# Reshaping a minibinder for a DUF1311 protein

The starting design is a helical minibinder of 83 residues, set against a DUF1311 domain-containing protein from Alphaproteobacteria. Nothing here comes from an assay: every structure and every effect on binding is a model's prediction.

Target sequence: MRLMITAAVMFLAAAGTAGAQNCDNPQTQTEMNRCAGQMYEVADAALNETYNEVRSHLDEAGLAQLVATQRAWIAFRDAECTFRSRGVEGGTIYSMIYSGCLTTLTEQRTADFEEMLACPEGDLSCPF

Starting design: MADMSRKDKRRARLLLLASFALPMMAFYSGGDPETMAFVSKMRELLARMKEKLARRVEDGEPAEELDALIAEYERREREWRRR

The binder lays its first helix along the target. At one end, its Arg6, Lys9, Arg10 and Arg13 form salt bridges with target glutamates. Further along, its Leu16, Leu17, Phe20 and Met24 cover a largely nonpolar surface around target Met32, Met39 and Val42, while its Pro23 and Phe27 meet the target loop running from Cys23 to Thr28.

Each mutant is compared with the parent sequence, meaning the best design so far. Swaps always refer to binder residues.

## The nonpolar face of the first helix

Phe20Gln is expected to be a much weaker binder. Phe20 lies against target Cys23, Gln38 and Met39, and with glutamine there the binder cannot be placed reliably. A polar amide is probably a poor substitute for a broad ring beside these sulfur-containing side chains.

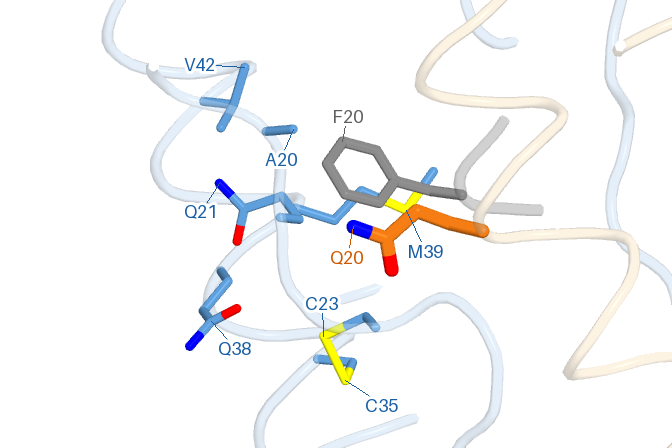
Phe20Gln near target Cys23, Gln38 and Met39, with the old side chain in gray, the new one in orange and target residues in blue. These views use one predicted model apiece and draw its polar contacts as dashes; the discussion ignores those that don't recur across predictions.

One turn along, Met24Asp is predicted to be strongly deleterious. The methionine nestles against target Met32 and Met39, whereas the mutant has no dependable binding mode. Aspartate is shorter and charged, and pressing it against methionines would likely cost it water with nothing in return.

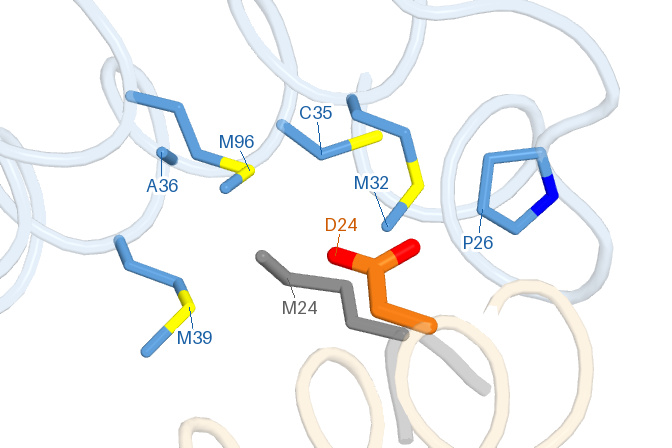
Met24Asp laid onto the parent's pose, near target Met32 and Met39.

Combining Phe27Leu with Glu58Ile is expected to give a far weaker binder. Phe27 spreads across target Pro26, Gln27, Thr28 and Met32, while Glu58, on the second helix, has no lasting contact. The mutant's placement is uncertain. Losing the ring is a plausible cause, but the swaps cannot be separated.

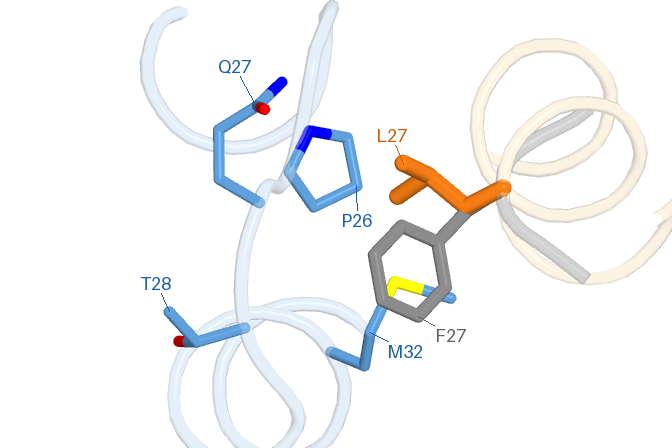
Phe27Leu laid onto the parent's pose, near target Pro26, Gln27, Thr28 and Met32.

The pair Leu17Asp and Tyr28Lys is predicted to be highly deleterious. Leu17 rests on target Met39, Val42 and Glu107, and Tyr28 hydrogen-bonds to target Gln29 while touching Met32 and Met96. No trustworthy complex emerges. Both swaps bring charge to nonpolar contacts, and Asp17 might also repel target Glu107, so either could be responsible.

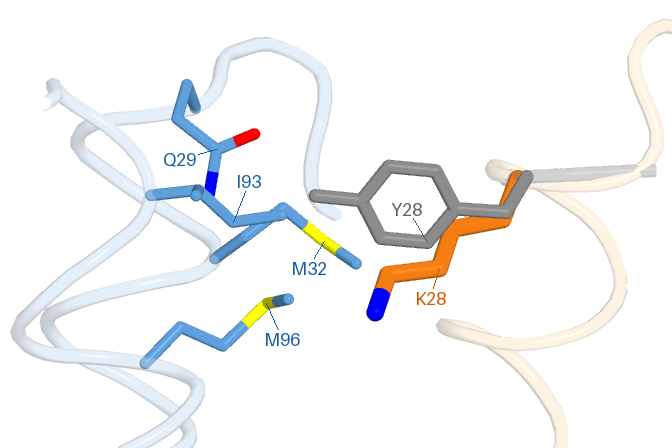
Tyr28Lys laid onto the parent's pose, near target Gln29, Met32 and Met96.

Phe27Val, made alone, is expected to be a weaker binder, and its position on the target is unresolved. Valine remains nonpolar but probably cannot span the surface from target Pro26 to Met32. Its branched shape is also less comfortable in a helix.

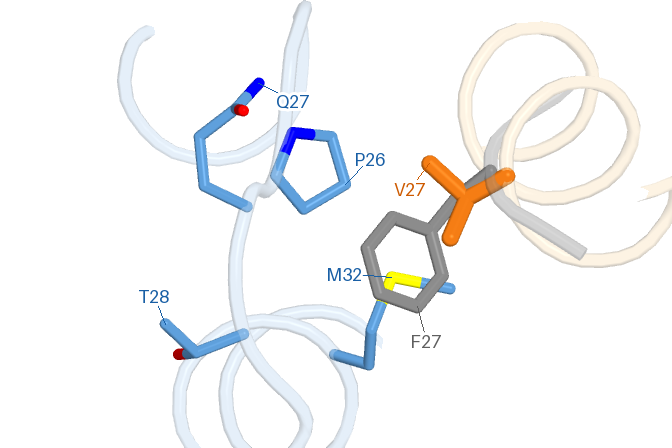
Phe27Val laid onto the parent's pose, near target Pro26, Thr28 and Met32.

## Around the charged end

Arg13Ala is predicted to be deleterious. The arginine leans on target Ala46 and forms salt bridges with Glu107 and Glu114. Alanine has neither the length nor the charge to do this, which may be why the mutant finds no clear seat.

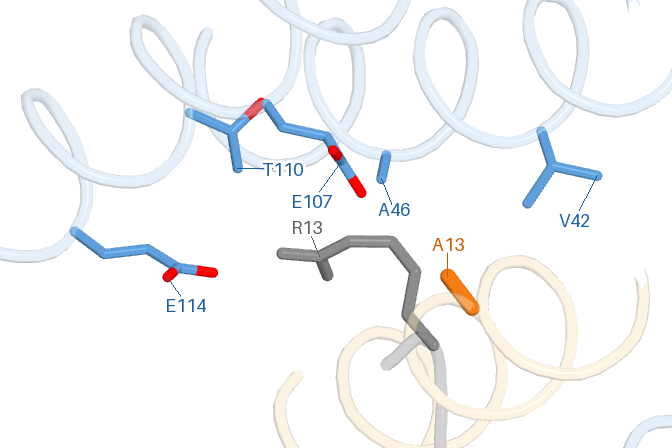
Arg13Ala near target Ala46, Glu107 and Glu114.

A mutant carrying Met4His and Leu14Phe is expected to be a much weaker binder. The binder's Met4, in its opening loop, touches target Ala8, and Leu14 has no regular partner. These sparse contacts do not explain why the modelled complex becomes unreliable, nor which swap matters.

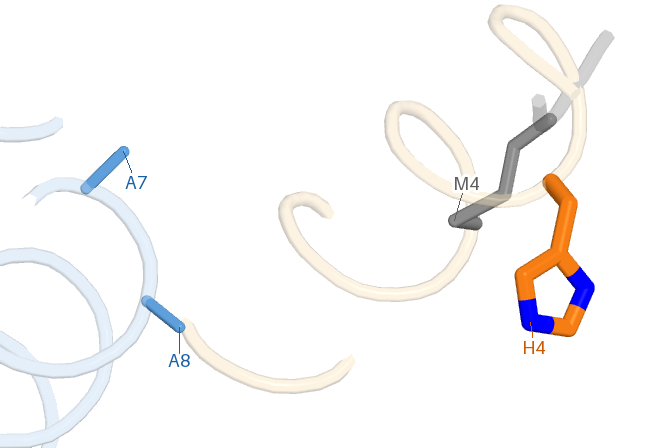
Met4His near target Ala7 and Ala8.

Arg13Lys together with Leu53Asn is predicted to be severely deleterious. The binding mode is again uncertain. Lysine keeps the charge but lacks the broad guanidinium group that engages target Glu107 and Glu114. Leu53 makes no consistent target contact, yet asparagine there could unsettle the binder's second helix, so lysine alone cannot be blamed.

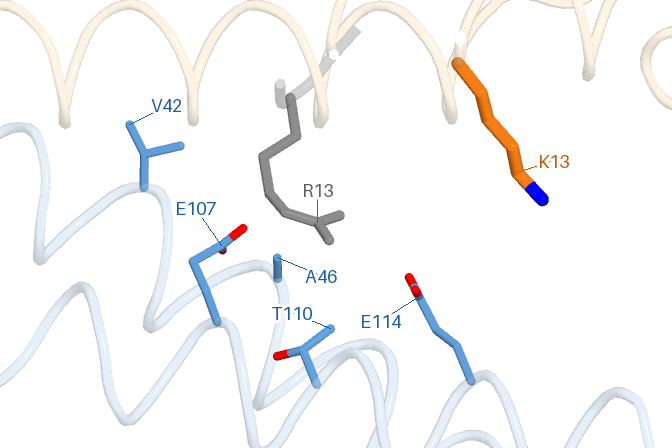
Arg13Lys laid onto the parent's pose, near target Ala46, Glu107 and Glu114.

By itself, Leu17Gln is expected to make a weaker binder. Leucine's contacts with target Met39, Val42 and Glu107 give way to an ill-defined complex. Since glutamine is similar in size and uncharged, polarity seems the likely problem.

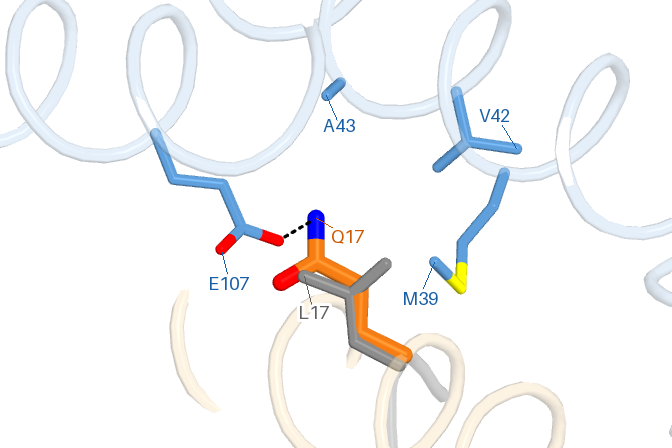
Leu17Gln near target Met39, Val42 and Glu107.

## The second helix and the centre of the interface

Glu58Gln is predicted to be neutral. Neither side chain keeps in touch with the target, so the negative charge here appears dispensable. The starting design remains the parent sequence.

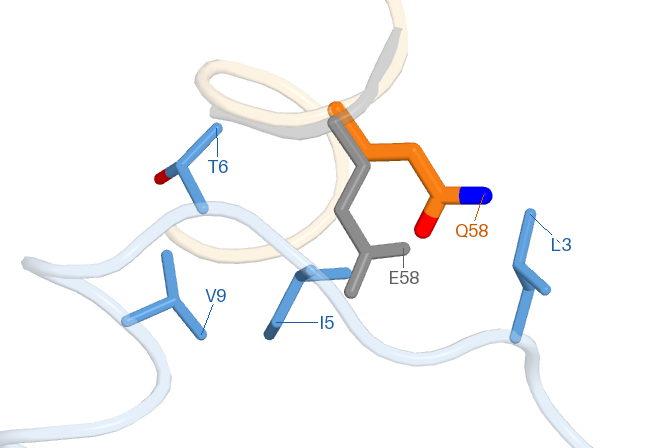
Glu58Gln, with target Ile5, Thr6 and Val9.

With Leu17Phe and Ser19Gly, the mutant is expected to be a much stronger binder. Phe17 retains the contact with target Met39 and reaches Thr103, while Gly19 only grazes target Cys23 and Asp24, much as serine grazed Cys23. The binder shifts, bringing its Arg6 against target Glu114 and its Leu16 against target Met10 and Met39.

A larger nonpolar group may fill the site at 17 better, consistent with the poor showing of polar residues there. Glycine could also help the helix settle, and neither swap is tested alone. Both enter the parent sequence.

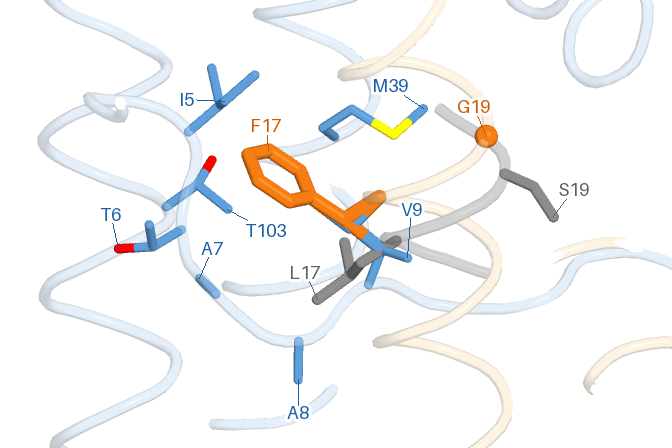
Leu17Phe and Ser19Gly, with target Met39, Thr103 and the stretch from Ile5 to Val9.

Met24Trp with Lys50Arg is expected to be a far weaker binder. Tryptophan meets target Met32 and Met96, just as Met24 now does, and Arg50 forms a salt bridge with target Asp24 where lysine had no stable partner. However, the binder moves and its Leu16 loses target Met10. The bulky indole may force that movement, though the contacts do not settle the cause. A new salt bridge evidently does not guarantee a better design.

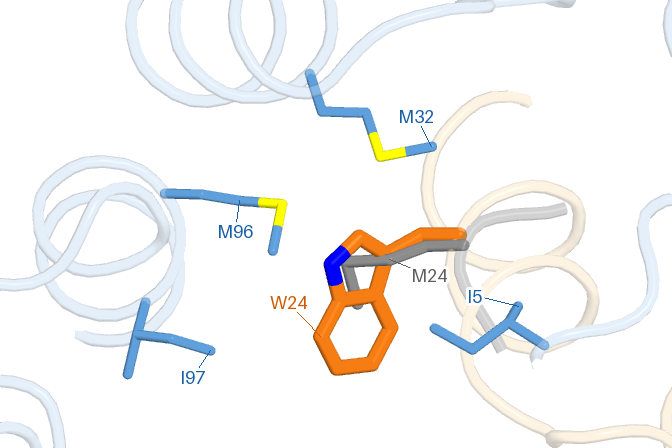
Met24Trp near target Met32, Met96 and Ile97.

Pro23Ala is predicted to be beneficial. Alanine sits against target Asp24 and Pro26, as proline did. The binder readjusts, and its Arg43 gains a hydrogen bond to the backbone of target Asp24. Meanwhile binder Leu16, Phe20 and Tyr28 lose touch with target Met10, Pro26 and Ile93, respectively.

Proline lacks the backbone hydrogen that a helix normally uses, so alanine may allow a more regular helix while staying small enough for the loop. Ala23 joins the parent sequence.

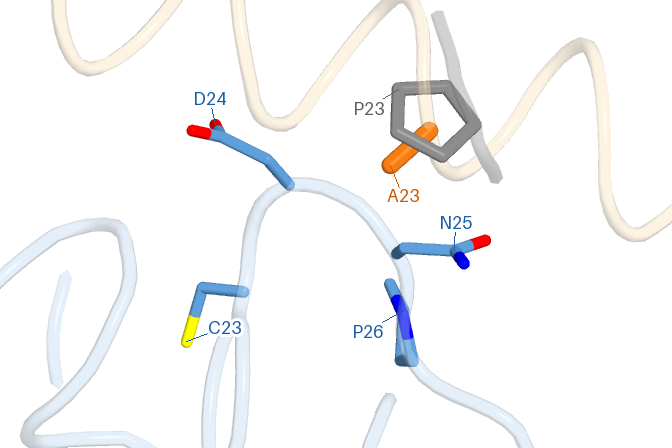
Pro23Ala beside target Cys23, Asp24, Asn25 and Pro26.

## The target's N-terminus and the loop region

The conservative swap Val57Ile is predicted to be neutral. Valine touches target Ile5, whereas isoleucine holds no persistent contact after a shift in the pose. This peripheral contact seems to contribute little, and valine stays.

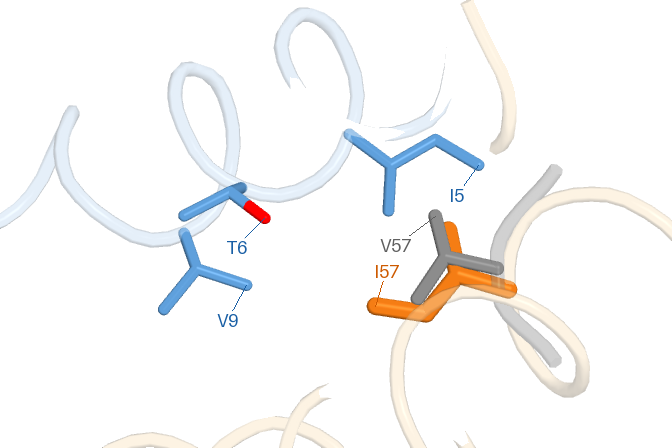
Val57Ile, with target Ile5, Thr6 and Val9.

Pairing Phe20Tyr with Glu58Ile is expected to yield a much weaker binder. In the parent sequence, Phe20 now sits among target Met32, Cys35, Ala36 and Met39, and Glu58 just brushes target Thr6. The mutant cannot be positioned with any certainty. A hydroxyl may be unwelcome in the ring's nonpolar surroundings, but Glu58Ile has now appeared in two sharply unfavorable pairs and could contribute.

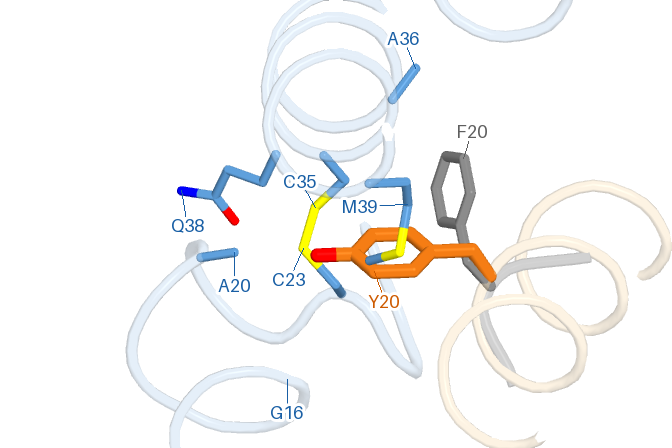
Phe20Tyr laid onto the parent's pose, near target Cys35, Ala36 and Met39.

Phe27Ser with Glu58Met is predicted to be deleterious. Serine keeps target Met32 but loses Thr28, and Met58 has no regular partner. Binder Tyr28 gains target Met32 as binder Met24 loses it, and the hydrogen bond from binder Arg43 to target Asp24 disappears. The result fits a need for a large side chain at 27, although the second swap clouds that reading.

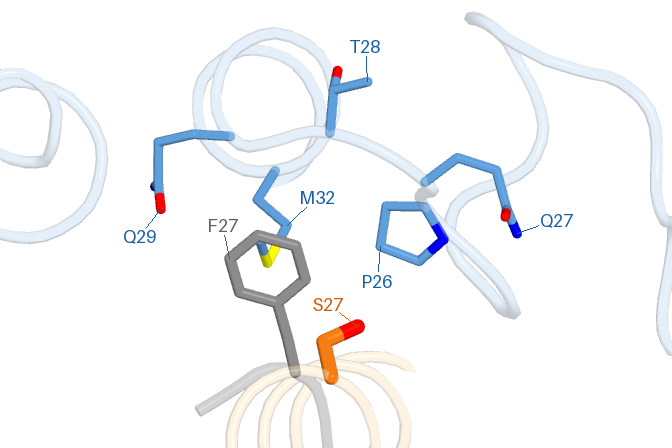
Phe27Ser near target Pro26, Thr28 and Met32.

Ala2Ser is expected to be neither a stronger nor a weaker binder. Alanine only skims target Ile5 and serine makes no lasting contact, so there is probably little at stake. The swap is not kept.

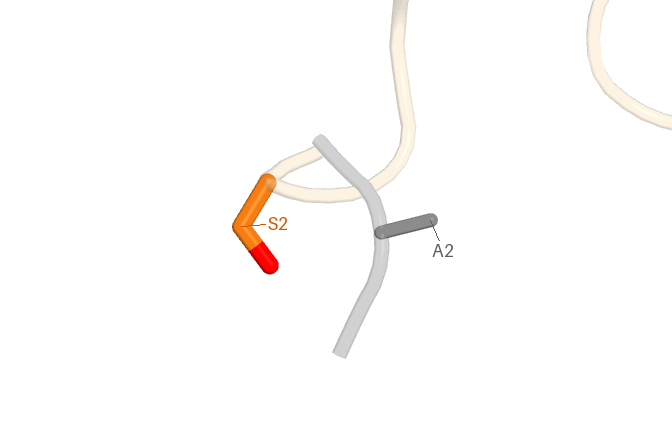
Ala2Ser, with the old binder laid onto the new pose and no target residue close enough to draw.

Ala23Lys is predicted to be deleterious. Lysine still touches target Asp24 and Pro26, but forms no salt bridge with the aspartate, and binder Arg43 loses its hydrogen bond to that residue's backbone. The long, positive side chain may crowd or repel the arginine. Alanine stays.

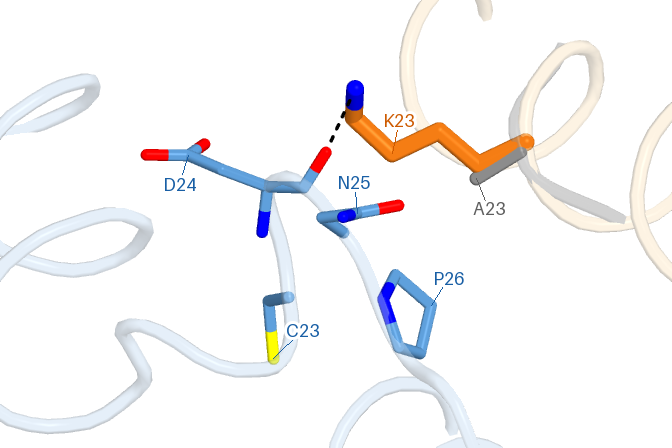
Ala23Lys beside target Asp24, Asn25 and Pro26.

## What the target wants from a binder

The best design carries Leu17Phe, Ser19Gly and Pro23Ala. It is expected to be a much stronger binder than the starting design, and its interface is modelled with confidence.

Final design: MADMSRKDKRRARLLLFAGFALAMMAFYSGGDPETMAFVSKMRELLARMKEKLARRVEDGEPAEELDALIAEYERREREWRRR

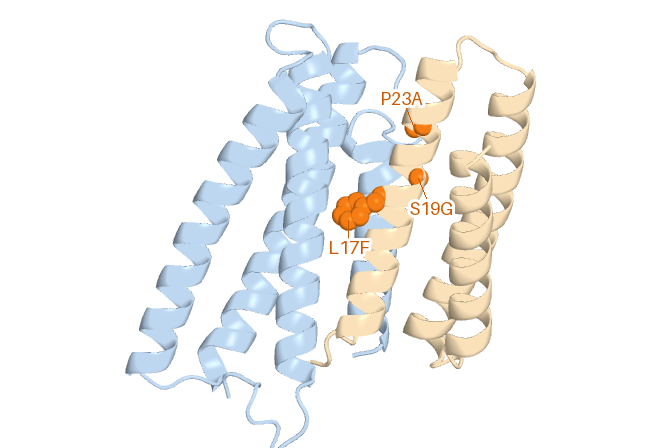
The whole final complex, with the target in pale blue, the binder in pale orange and side chains that differ from the start as orange spheres.

The predictions favor a nonpolar, aromatic-rich face on the binder's first helix. Phe17, introduced alongside Gly19, covers target Met39, Val42, Ala43, Thr103 and Glu107, with binder Leu16 beside it. Phe20 fits among target Met32, Cys35, Ala36 and Met39, and the flexible Met24 meets target Met32. Phe27 spans target Thr28 and Met32, while Tyr28 reaches target Gln29 and Met96.

At the charged end, the predictions favor keeping Arg13, which pairs with target Glu107. Binder Arg6, Lys9 and Arg10 pair with target Glu53, Glu49 and Glu107, respectively, though none of them is varied. Beside the target loop, a small, helix-friendly alanine is preferred at binder position 23, with binder Arg43 and Lys50 engaging target Asp24.

The predictions argue against polar or charged residues at binder positions 17, 20 and 24, smaller side chains at 13 and 27, and proline or lysine at 23. Tyrosine at 20, tryptophan at 24, lysine at 28 and isoleucine at 58 are suspect, but appear only alongside other swaps. Mild changes at the peripheral positions 2, 57 and 58 are predicted to make little difference.